# Swaps in a minibinder against an Acinetobacter Sel1 repeat protein

The target was a Sel1 repeat family protein from Acinetobacter Taxon 24.

Target sequence: MIVNKIKKIVDALLSPSDQHLQGMQNIRTDEANLEFEQAQCFEQLAIEHHLTCDNDQSSYNNRNAIWNFLSAALKGHSDAQYKLGVCYLHGQLGLDKNYTHAEEWLTKAAKQDHSDAQYKLGVCYLHGQSGLDKNYTHAEEWLKKAAKQGHREAQMTLEKAYNQLAFS

Starting minibinder sequence: VTIEELTPRERRQAALSFRVLAERMEEEIEELVRQGMPEDEADAKAGRAAYRFLSSSDNPVARFMKDQMARWIEEAEERLAQ

Folding the sequences together gives this model.
Amino acid sequence: MIVNKIKKIVDALLSPSDQHLQGMQNIRTDEANLEFEQAQCFEQLAIEHHLTCDNDQSSYNNRNAIWNFLSAALKGHSDAQYKLGVCYLHGQLGLDKNYTHAEEWLTKAAKQDHSDAQYKLGVCYLHGQSGLDKNYTHAEEWLKKAAKQGHREAQMTLEKAYNQLAFS
Amino acid sequence: VTIEELTPRERRQAALSFRVLAERMEEEIEELVRQGMPEDEADAKAGRAAYRFLSSSDNPVARFMKDQMARWIEEAEERLAQ
Repeated sequence: MIVNKIKKIVDALLSPSDQHLQGMQNIRTDEANLEFEQAQCFEQLAIEHHLTCDNDQSSYNNRNAIWNFLSAALKGHSDAQYKLGVCYLHGQLGLDKNYTHAEEWLTKAAKQDHSDAQYKLGVCYLHGQSGLDKNYTHAEEWLKKAAKQGHREAQMTLEKAYNQLAFS
Repeated sequence: VTIEELTPRERRQAALSFRVLAERMEEEIEELVRQGMPEDEADAKAGRAAYRFLSSSDNPVARFMKDQMARWIEEAEERLAQ
């Protein structure tokens, strides 16, 4: 199987003399940035082929986009984690909706101070959407973090929620 | 491109990228098999999808990975055709 050959070549590439965890972290960051950019290219190609009614090519490009987003997200790329979370939330790029995975990925991005992820997660807790129980304390915490970074929609949502006494 | 032609940094990049690729392929294979596809056919299909991930970049790591995947996919598809 191809997947077994991949696992064997990983062992050959990572010799016993392979060095520091810090060196591997730097490599993951560079690869994650590249994969995020590749995913955005495939996403754009999927849109273009969908507009021309080439459904086989559009579906293929959707799959490639999601695999590159997943690869980047697994390496810690916060924009990729946010995008993957949104894709699971709405069933985009050929994914079935999965609110558990959406929350996991959005939380990872939010913990890295990704403001759009903090906003999205805060809104989910505010309204109890997407399989999350309402939690006004978590909603306020995440929305405040996004607002502190200048996230305009988070500032507006906080102002509206305070005016409605949602956090009181 | 061969392992010896890669720098140590490039080898680590390839290893991390391949590890993630294998994880995604395993998930795809499991889903395709759950849908009734034979495991060898699911592996080849997942491998072809993984190859498309690698198509947009022209750096030494991407070339190395594409060369390896293309060879393995061709071998798997030839075996399935027999």

Every structure and outcome described here was predicted by computer, and none was tested experimentally.

## I3→A/S57→N

Predicted affinity was essentially unchanged by these two loop swaps, so the starting design was kept. That design had no reliable placement on the target, leaving no earlier contacts to compare. In the variant, binder A3 only grazed target L13, and binder N57 found no consistent partner.

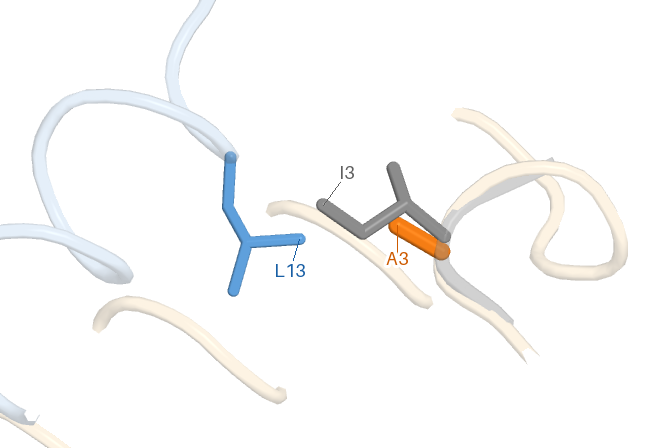
Binder I3→A beside target L13, with the old side chain in gray, the new one in orange and target residues in blue. Dashes in these pictures mark polar contacts in a single prediction; a bond that most other predictions lack is treated as absent in the text.

## S17→N/R24→M

Predicted affinity rose, making this variant the best design so far. The binder now had a defined placement, with M24 of its first helix lying against target W67, L70 and S71. A flexible, nonpolar methionine plausibly suited this largely hydrophobic patch better than a charged arginine. Binder N17, on the same helix, only brushed target E31 and K75, though it may have contributed too.

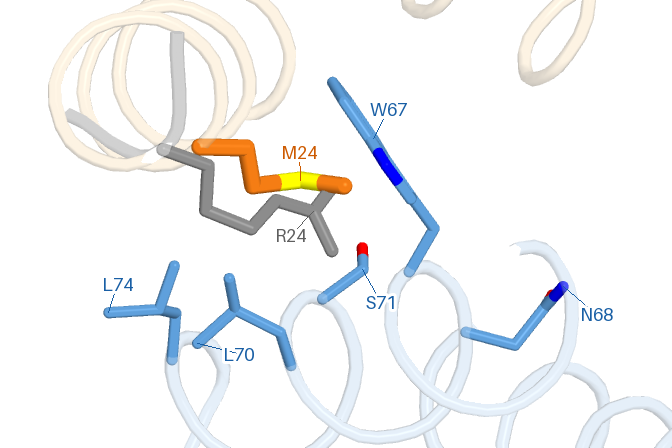
Binder R24→M among target W67, L70, S71 and L74.

## R52→L/F53→L

These swaps in the second helix were predicted to destabilize the complex and were dropped. Binder R52 had sat near the likewise positive target R63, while binder F53 had rested on target W67, N68 and S71. The variant could not be placed reliably. Losing the aromatic ring may have cost more than any relief of charge repulsion repaid.

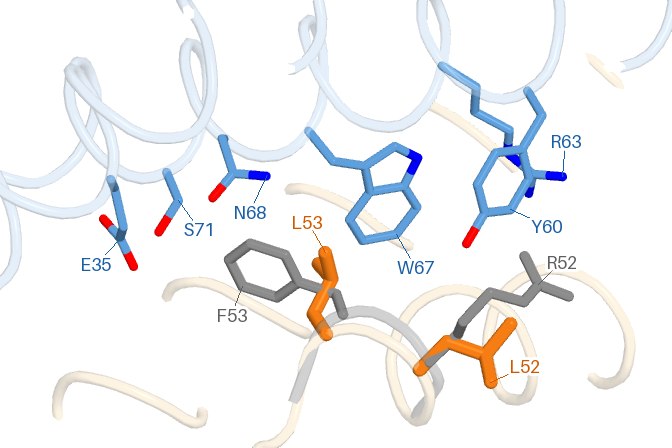
Binder R52→L/F53→L near target R63, W67, N68 and S71.

## A49→S/W72→L

Predicted affinity increased, and both swaps were carried forward. In the second helix, binder A49 had touched target W67, whereas serine made no lasting contact. In the third, binder W72 had covered target I2, K5, I6 and I9, and the smaller leucine kept only I2 and K5.

The binder also shifted. Its L16, N17 and V20 reached target W67, while some first-helix contacts with target I6, L13 and M24 were lost. The benefit may have come from this repositioning, since neither new side chain added a contact.

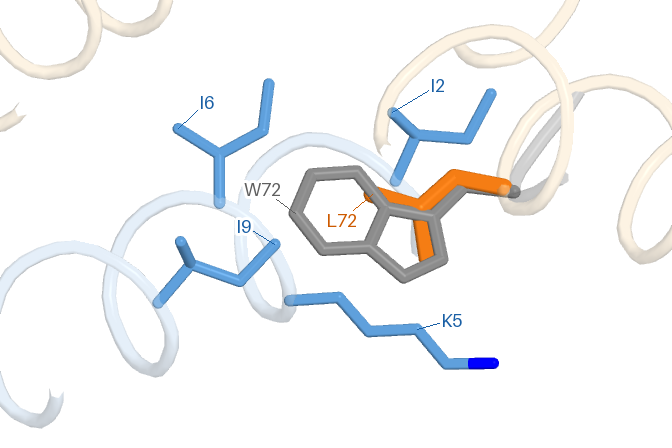
Binder W72→L beside target I2, K5, I6 and I9.

## V20→F/L72→I

Predicted affinity fell sharply, and the variant was set aside. Binder V20, in the first helix, had fitted against target W67, L70, S71 and L74. Phenylalanine kept L70 and reached target W105 instead of the others, while nearby binder L16 and E23 lost target W67 and L74, respectively. Binder I72 met target I2 and K5 as leucine had, so the bulky ring seemed the likelier cause.

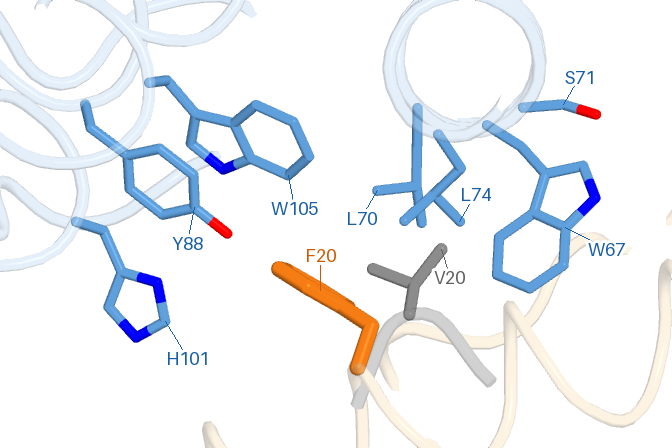
Binder V20→F among target W67, L70, L74 and W105.

## A22→G/D43→A

This pair was predicted to destabilize the complex greatly and was not kept. Binder D43, in the second helix, had lain against target M1 and I2 and hydrogen-bonded to the backbone of target I2 and V3, which an alanine side chain could not do. Binder A22 had only skimmed target V3 and I6, but a flexible glycine could have weakened the first helix. Either change might explain why no dependable binding position emerged.

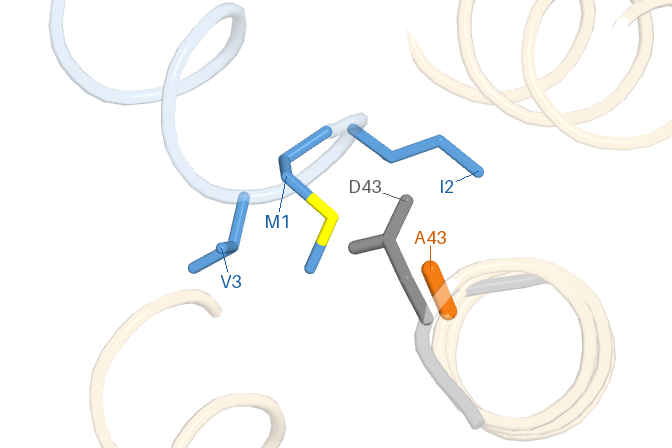
Binder D43→A next to target M1, I2 and V3.

## E26→D/E39→F

A large decrease in predicted affinity ruled out these swaps. In the first helix, binder E26 had touched target V3 and formed a salt bridge with target K7. Aspartate kept the V3 contact but lost the bridge, probably because it was one carbon shorter. In the second helix, binder F39 met target M1 as glutamate had. Binder D43 also lost its hydrogen bond to the backbone of target V3, and binder L16 left target W67.

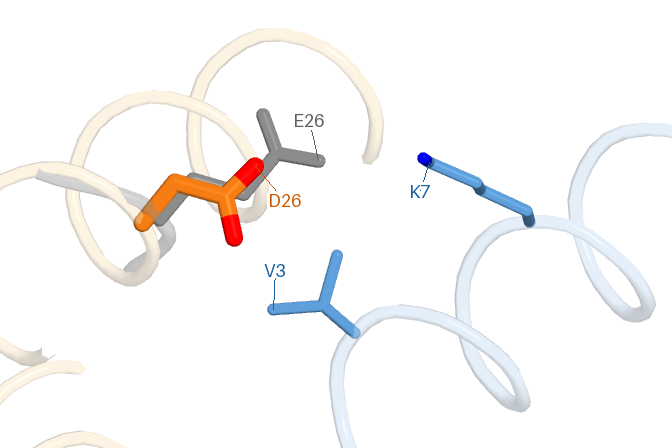
Binder E26→D with target V3 and K7.

## R12→N/D43→L

Predicted affinity fell steeply, leaving the best design so far in place. The variant had no trustworthy placement. Binder R12, in the first helix, had made only glancing contact with target D18, so the loss of binder D43 was the stronger suspect. Leucine resembled aspartate in shape but could not accept its hydrogen bonds from the target backbone. Together with the alanine variant, this suggested a need for polar chemistry here, although neither swap was tested alone.

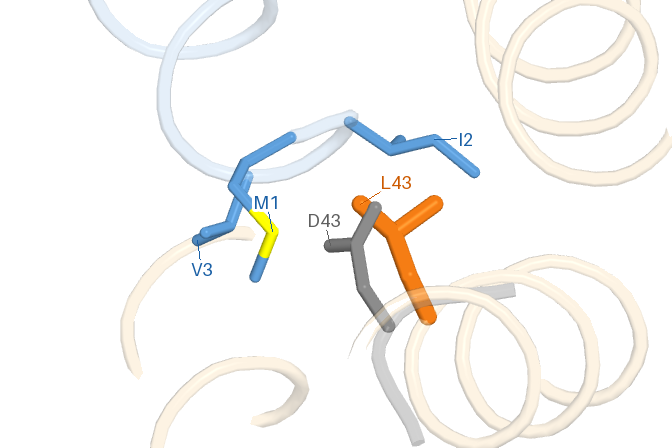
Binder D43→L next to target M1, I2 and V3.

## Q13→H/E27→I

With these first-helix swaps, predicted affinity decreased, and neither was retained. Binder Q13 had lightly touched target N64, W67 and N68, while histidine held no regular contact. Binder E27 had grazed target L74 and K108, and isoleucine settled against target Y88 and L95. This and other new packing apparently did not make up for the losses: binder L16 left target W67, and binder F53 lost both target L70 and a backbone hydrogen bond to target R63.

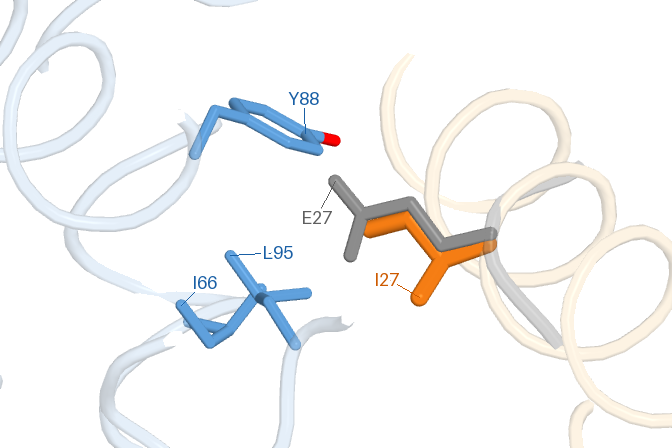
Binder E27→I near target I66, Y88 and L95.

## L16→I/F53→Y

These conservative swaps were predicted to destabilize the complex and were discarded. Binder L16, in the first helix, had pressed on target W67 and S71, but isoleucine, branched closer to the backbone, merely brushed target Q38 and N68. Binder Y53 retained target W67 and the backbone hydrogen bond to target R63, yet lost target L70 and L95. Its added hydroxyl may have been a poor match for those leucines.

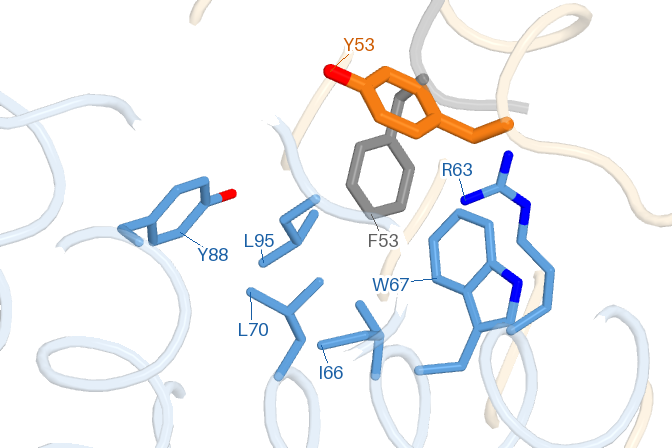
Binder F53→Y among target R63, W67, L70 and L95.

## A15→Y/L72→E

Predicted affinity decreased greatly, and the variant, which could not be positioned with confidence, was rejected. The small binder A15, in the first helix, had nestled against target L13 and L14, where tyrosine may not have had room. Binder L72 had contacted target I2 and K5. Glutamate could in principle have paired with the lysine, but offered less nonpolar surface to the isoleucine.

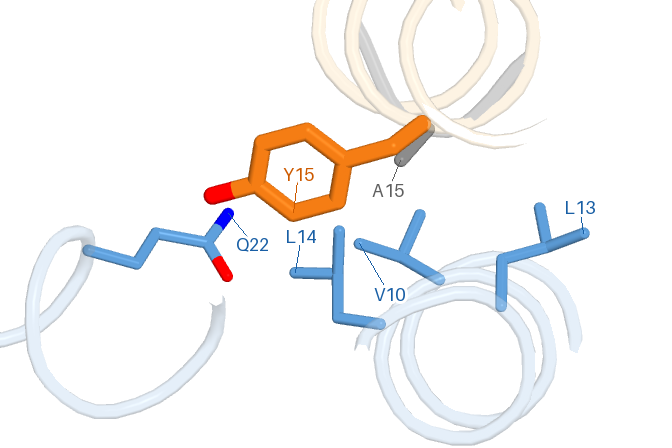
Binder A15→Y near target V10, L13, L14 and Q22.

## I3→W/L72→S

Strong destabilization of the complex was predicted, so neither swap was kept. Binder I3, in a loop, had leaned on target A12 and L13, and binder L72 on target I2 and K5. With no reliable placement for the variant, the cause was uncertain. Tryptophan may have crowded the first site, or the small, polar serine may have left the second uncovered.

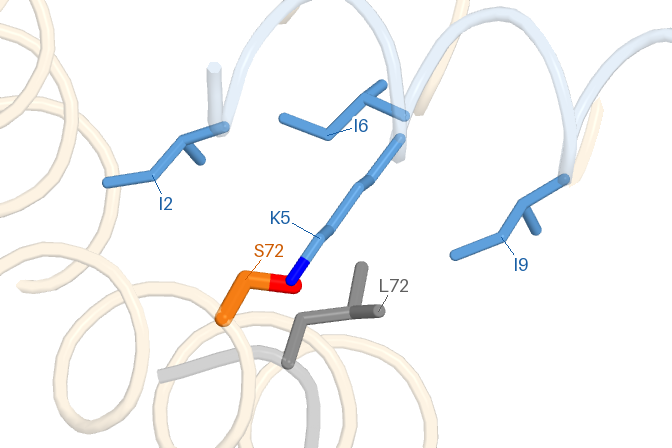
Binder L72→S beside target I2, K5, I6 and I9.

## Q13→R/M69→L

Predicted affinity fell far below that of the best design so far, and the pair was dropped. Binder R13 gave up glutamine's faint contacts with target N64, W67 and N68 without finding a steady replacement. In the third helix, binder M69 had rested on target I6, whereas the shorter leucine scarcely reached target I2 and I6. The binder moved, taking its A14 off target L13 and its L16 and V20 off target W67.

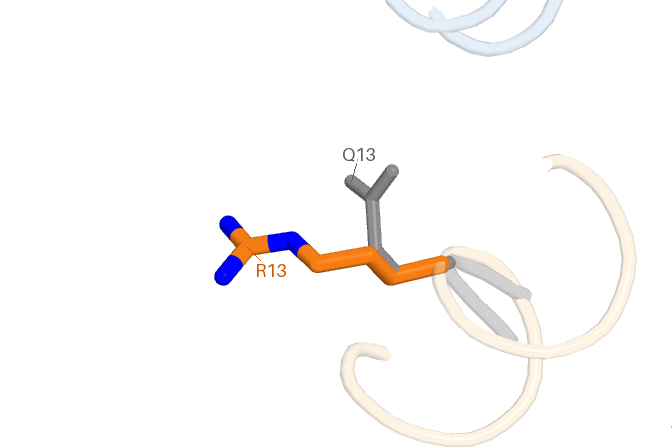
Binder Q13→R, with no target residue near enough to be drawn.

## Q13→R/R19→E

Predicted affinity rose sharply, and this variant became the best design so far. The binder shifted, and its R13 traded glutamine's faint contacts for a salt bridge with target E31. Along the same helix, binder R9 paired with target D30, and binder R12 paired with target D18 and lay against target M24. These gains apparently outweighed the departure of binder L16, N17 and V20 from target W67.

Binder E19 only grazed target V10, where arginine had packed, so its own contacts did not explain the rise. Yet Q13→R had fared very differently alongside M69→L. One possibility was that reversing the charge at binder position 19 helped this arginine-rich helix line up with the target's acidic residues.

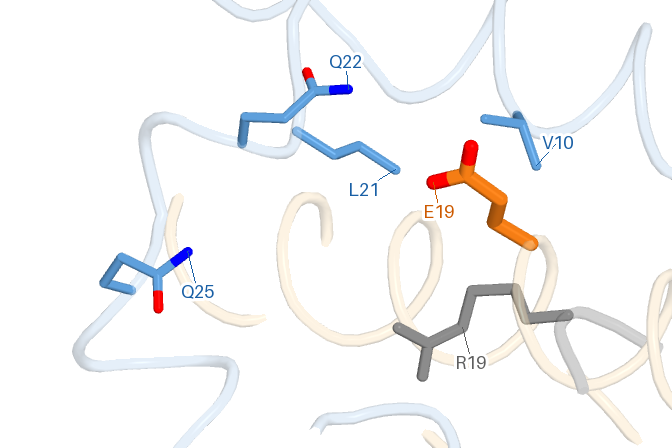
Binder R19→E near target V10, L21, Q22 and Q25.

## I3→M/S56→Q

Predicted affinity held about level, and the swaps were not adopted. Binder M3 touched target A12 and L13 just as isoleucine had. At the end of the second helix, binder Q56 preserved serine's contact with target F42 and added a hydrogen bond to target N68. The extra bond brought no evident benefit, perhaps because it only replaced bonds to water.

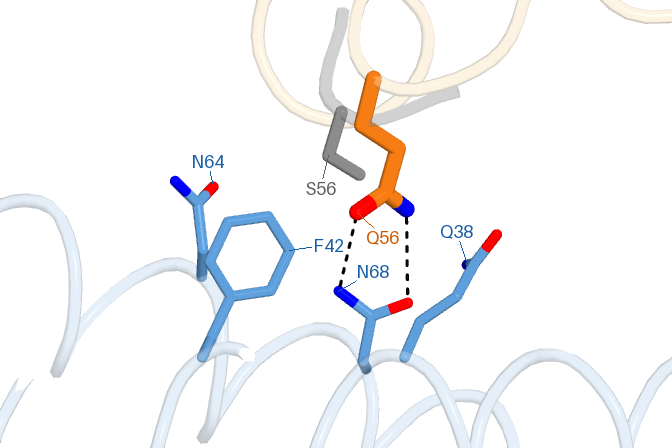
Binder S56→Q among target Q38, F42, N64 and N68.

## M24→A/S56→M

This variant was predicted to destabilize the complex and was passed over. Binder M24 had spanned target W67, L70, S71 and L74, and the short alanine held none of them. As the binder shifted, its position 56 left target F42, with methionine lying against target I66, L70 and Y88. Binder R9 also switched its salt bridge from target D30 to E31. The new methionine seemingly did not compensate for the one removed.

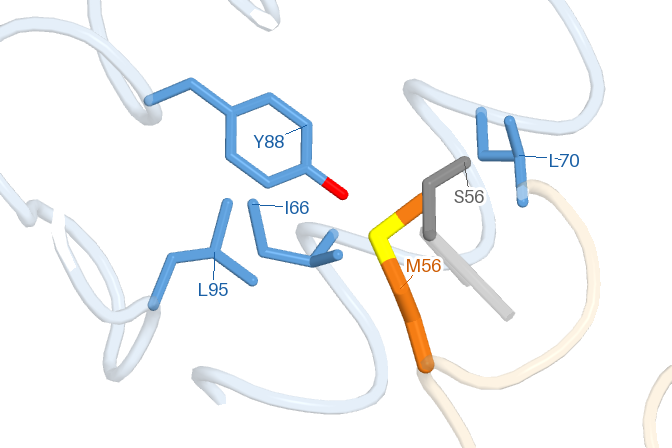
Binder S56→M near target I66, L70, Y88 and L95.

## L6→I/S57→H

These loop swaps were predicted to stabilize the complex, and both were kept. Binder L6 had just grazed target L13, and isoleucine made no persistent contact. Binder S57 had hydrogen-bonded to target Q38, whereas histidine lay against Q38 and hydrogen-bonded to target N68. The backbone of binder S56 took up a bond to target Q38, while binder R12 and A14 lost packing on target D18 and L13, respectively. Histidine's ability to both pack and bond was a plausible source of the gain, though it was not tested alone.

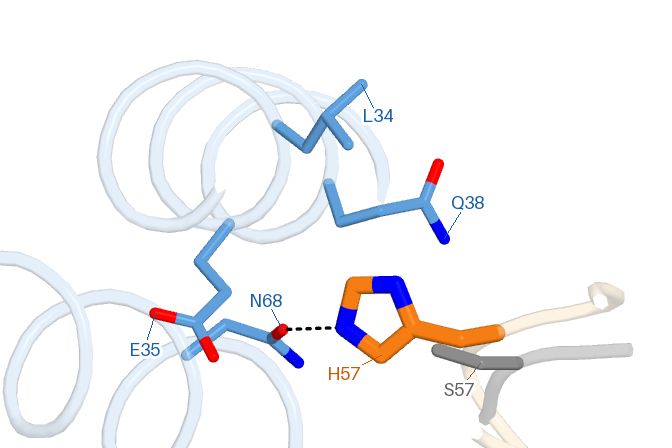
Binder S57→H among target L34, E35, Q38 and N68.

## The final design and what this target wanted

The best design overall carried L6→I/Q13→R/S17→N/R19→E/R24→M/A49→S/S57→H/W72→L. Its predicted affinity was far above that of the start, and its interface was modelled with confidence.

Final sequence: VTIEEITPRERRRAALNFEVLAEMMEEEIEELVRQGMPEDEADAKAGRSAYRFLSSHDNPVARFMKDQMARLIEEAEERLAQ

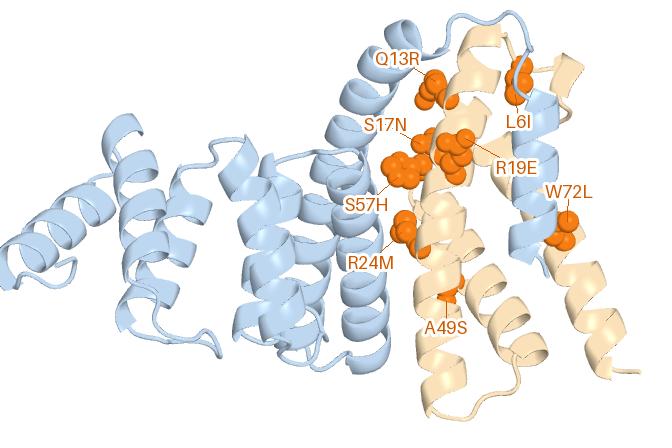
The whole final complex, with the target in pale blue, the binder in pale orange and the side chains changed from the start as orange spheres.

The predictions favored nonpolar cover for the target patch of W67, L70, S71 and L74, supplied by a compact valine at binder position 20, a long methionine at 24 and phenylalanine at 53. Along the target's N-terminal stretch, they favored a small binder A15 against target L13 and L14, and hydrophobic binder M69 and L72 around target I2.

The favored polar contacts combined suitable charge with reach. Binder D43 bonded to the backbone of target I2, binder E26 paired with target K7, and binder R9 and R13 paired with target D30 and E31, with R13 succeeding only alongside binder E19. Binder N17 hydrogen-bonded to target E31 and K75, and binder H57 spanned target Q38 and N68.

The predictions disfavored variants with large rings at binder positions 3, 15 or 20, shorter side chains at 24, 26 or 69, nonpolar replacements at 43, leucine or tyrosine at 53, or polar residues at 72. Because every swap came with a partner, each of these preferences remained an inference.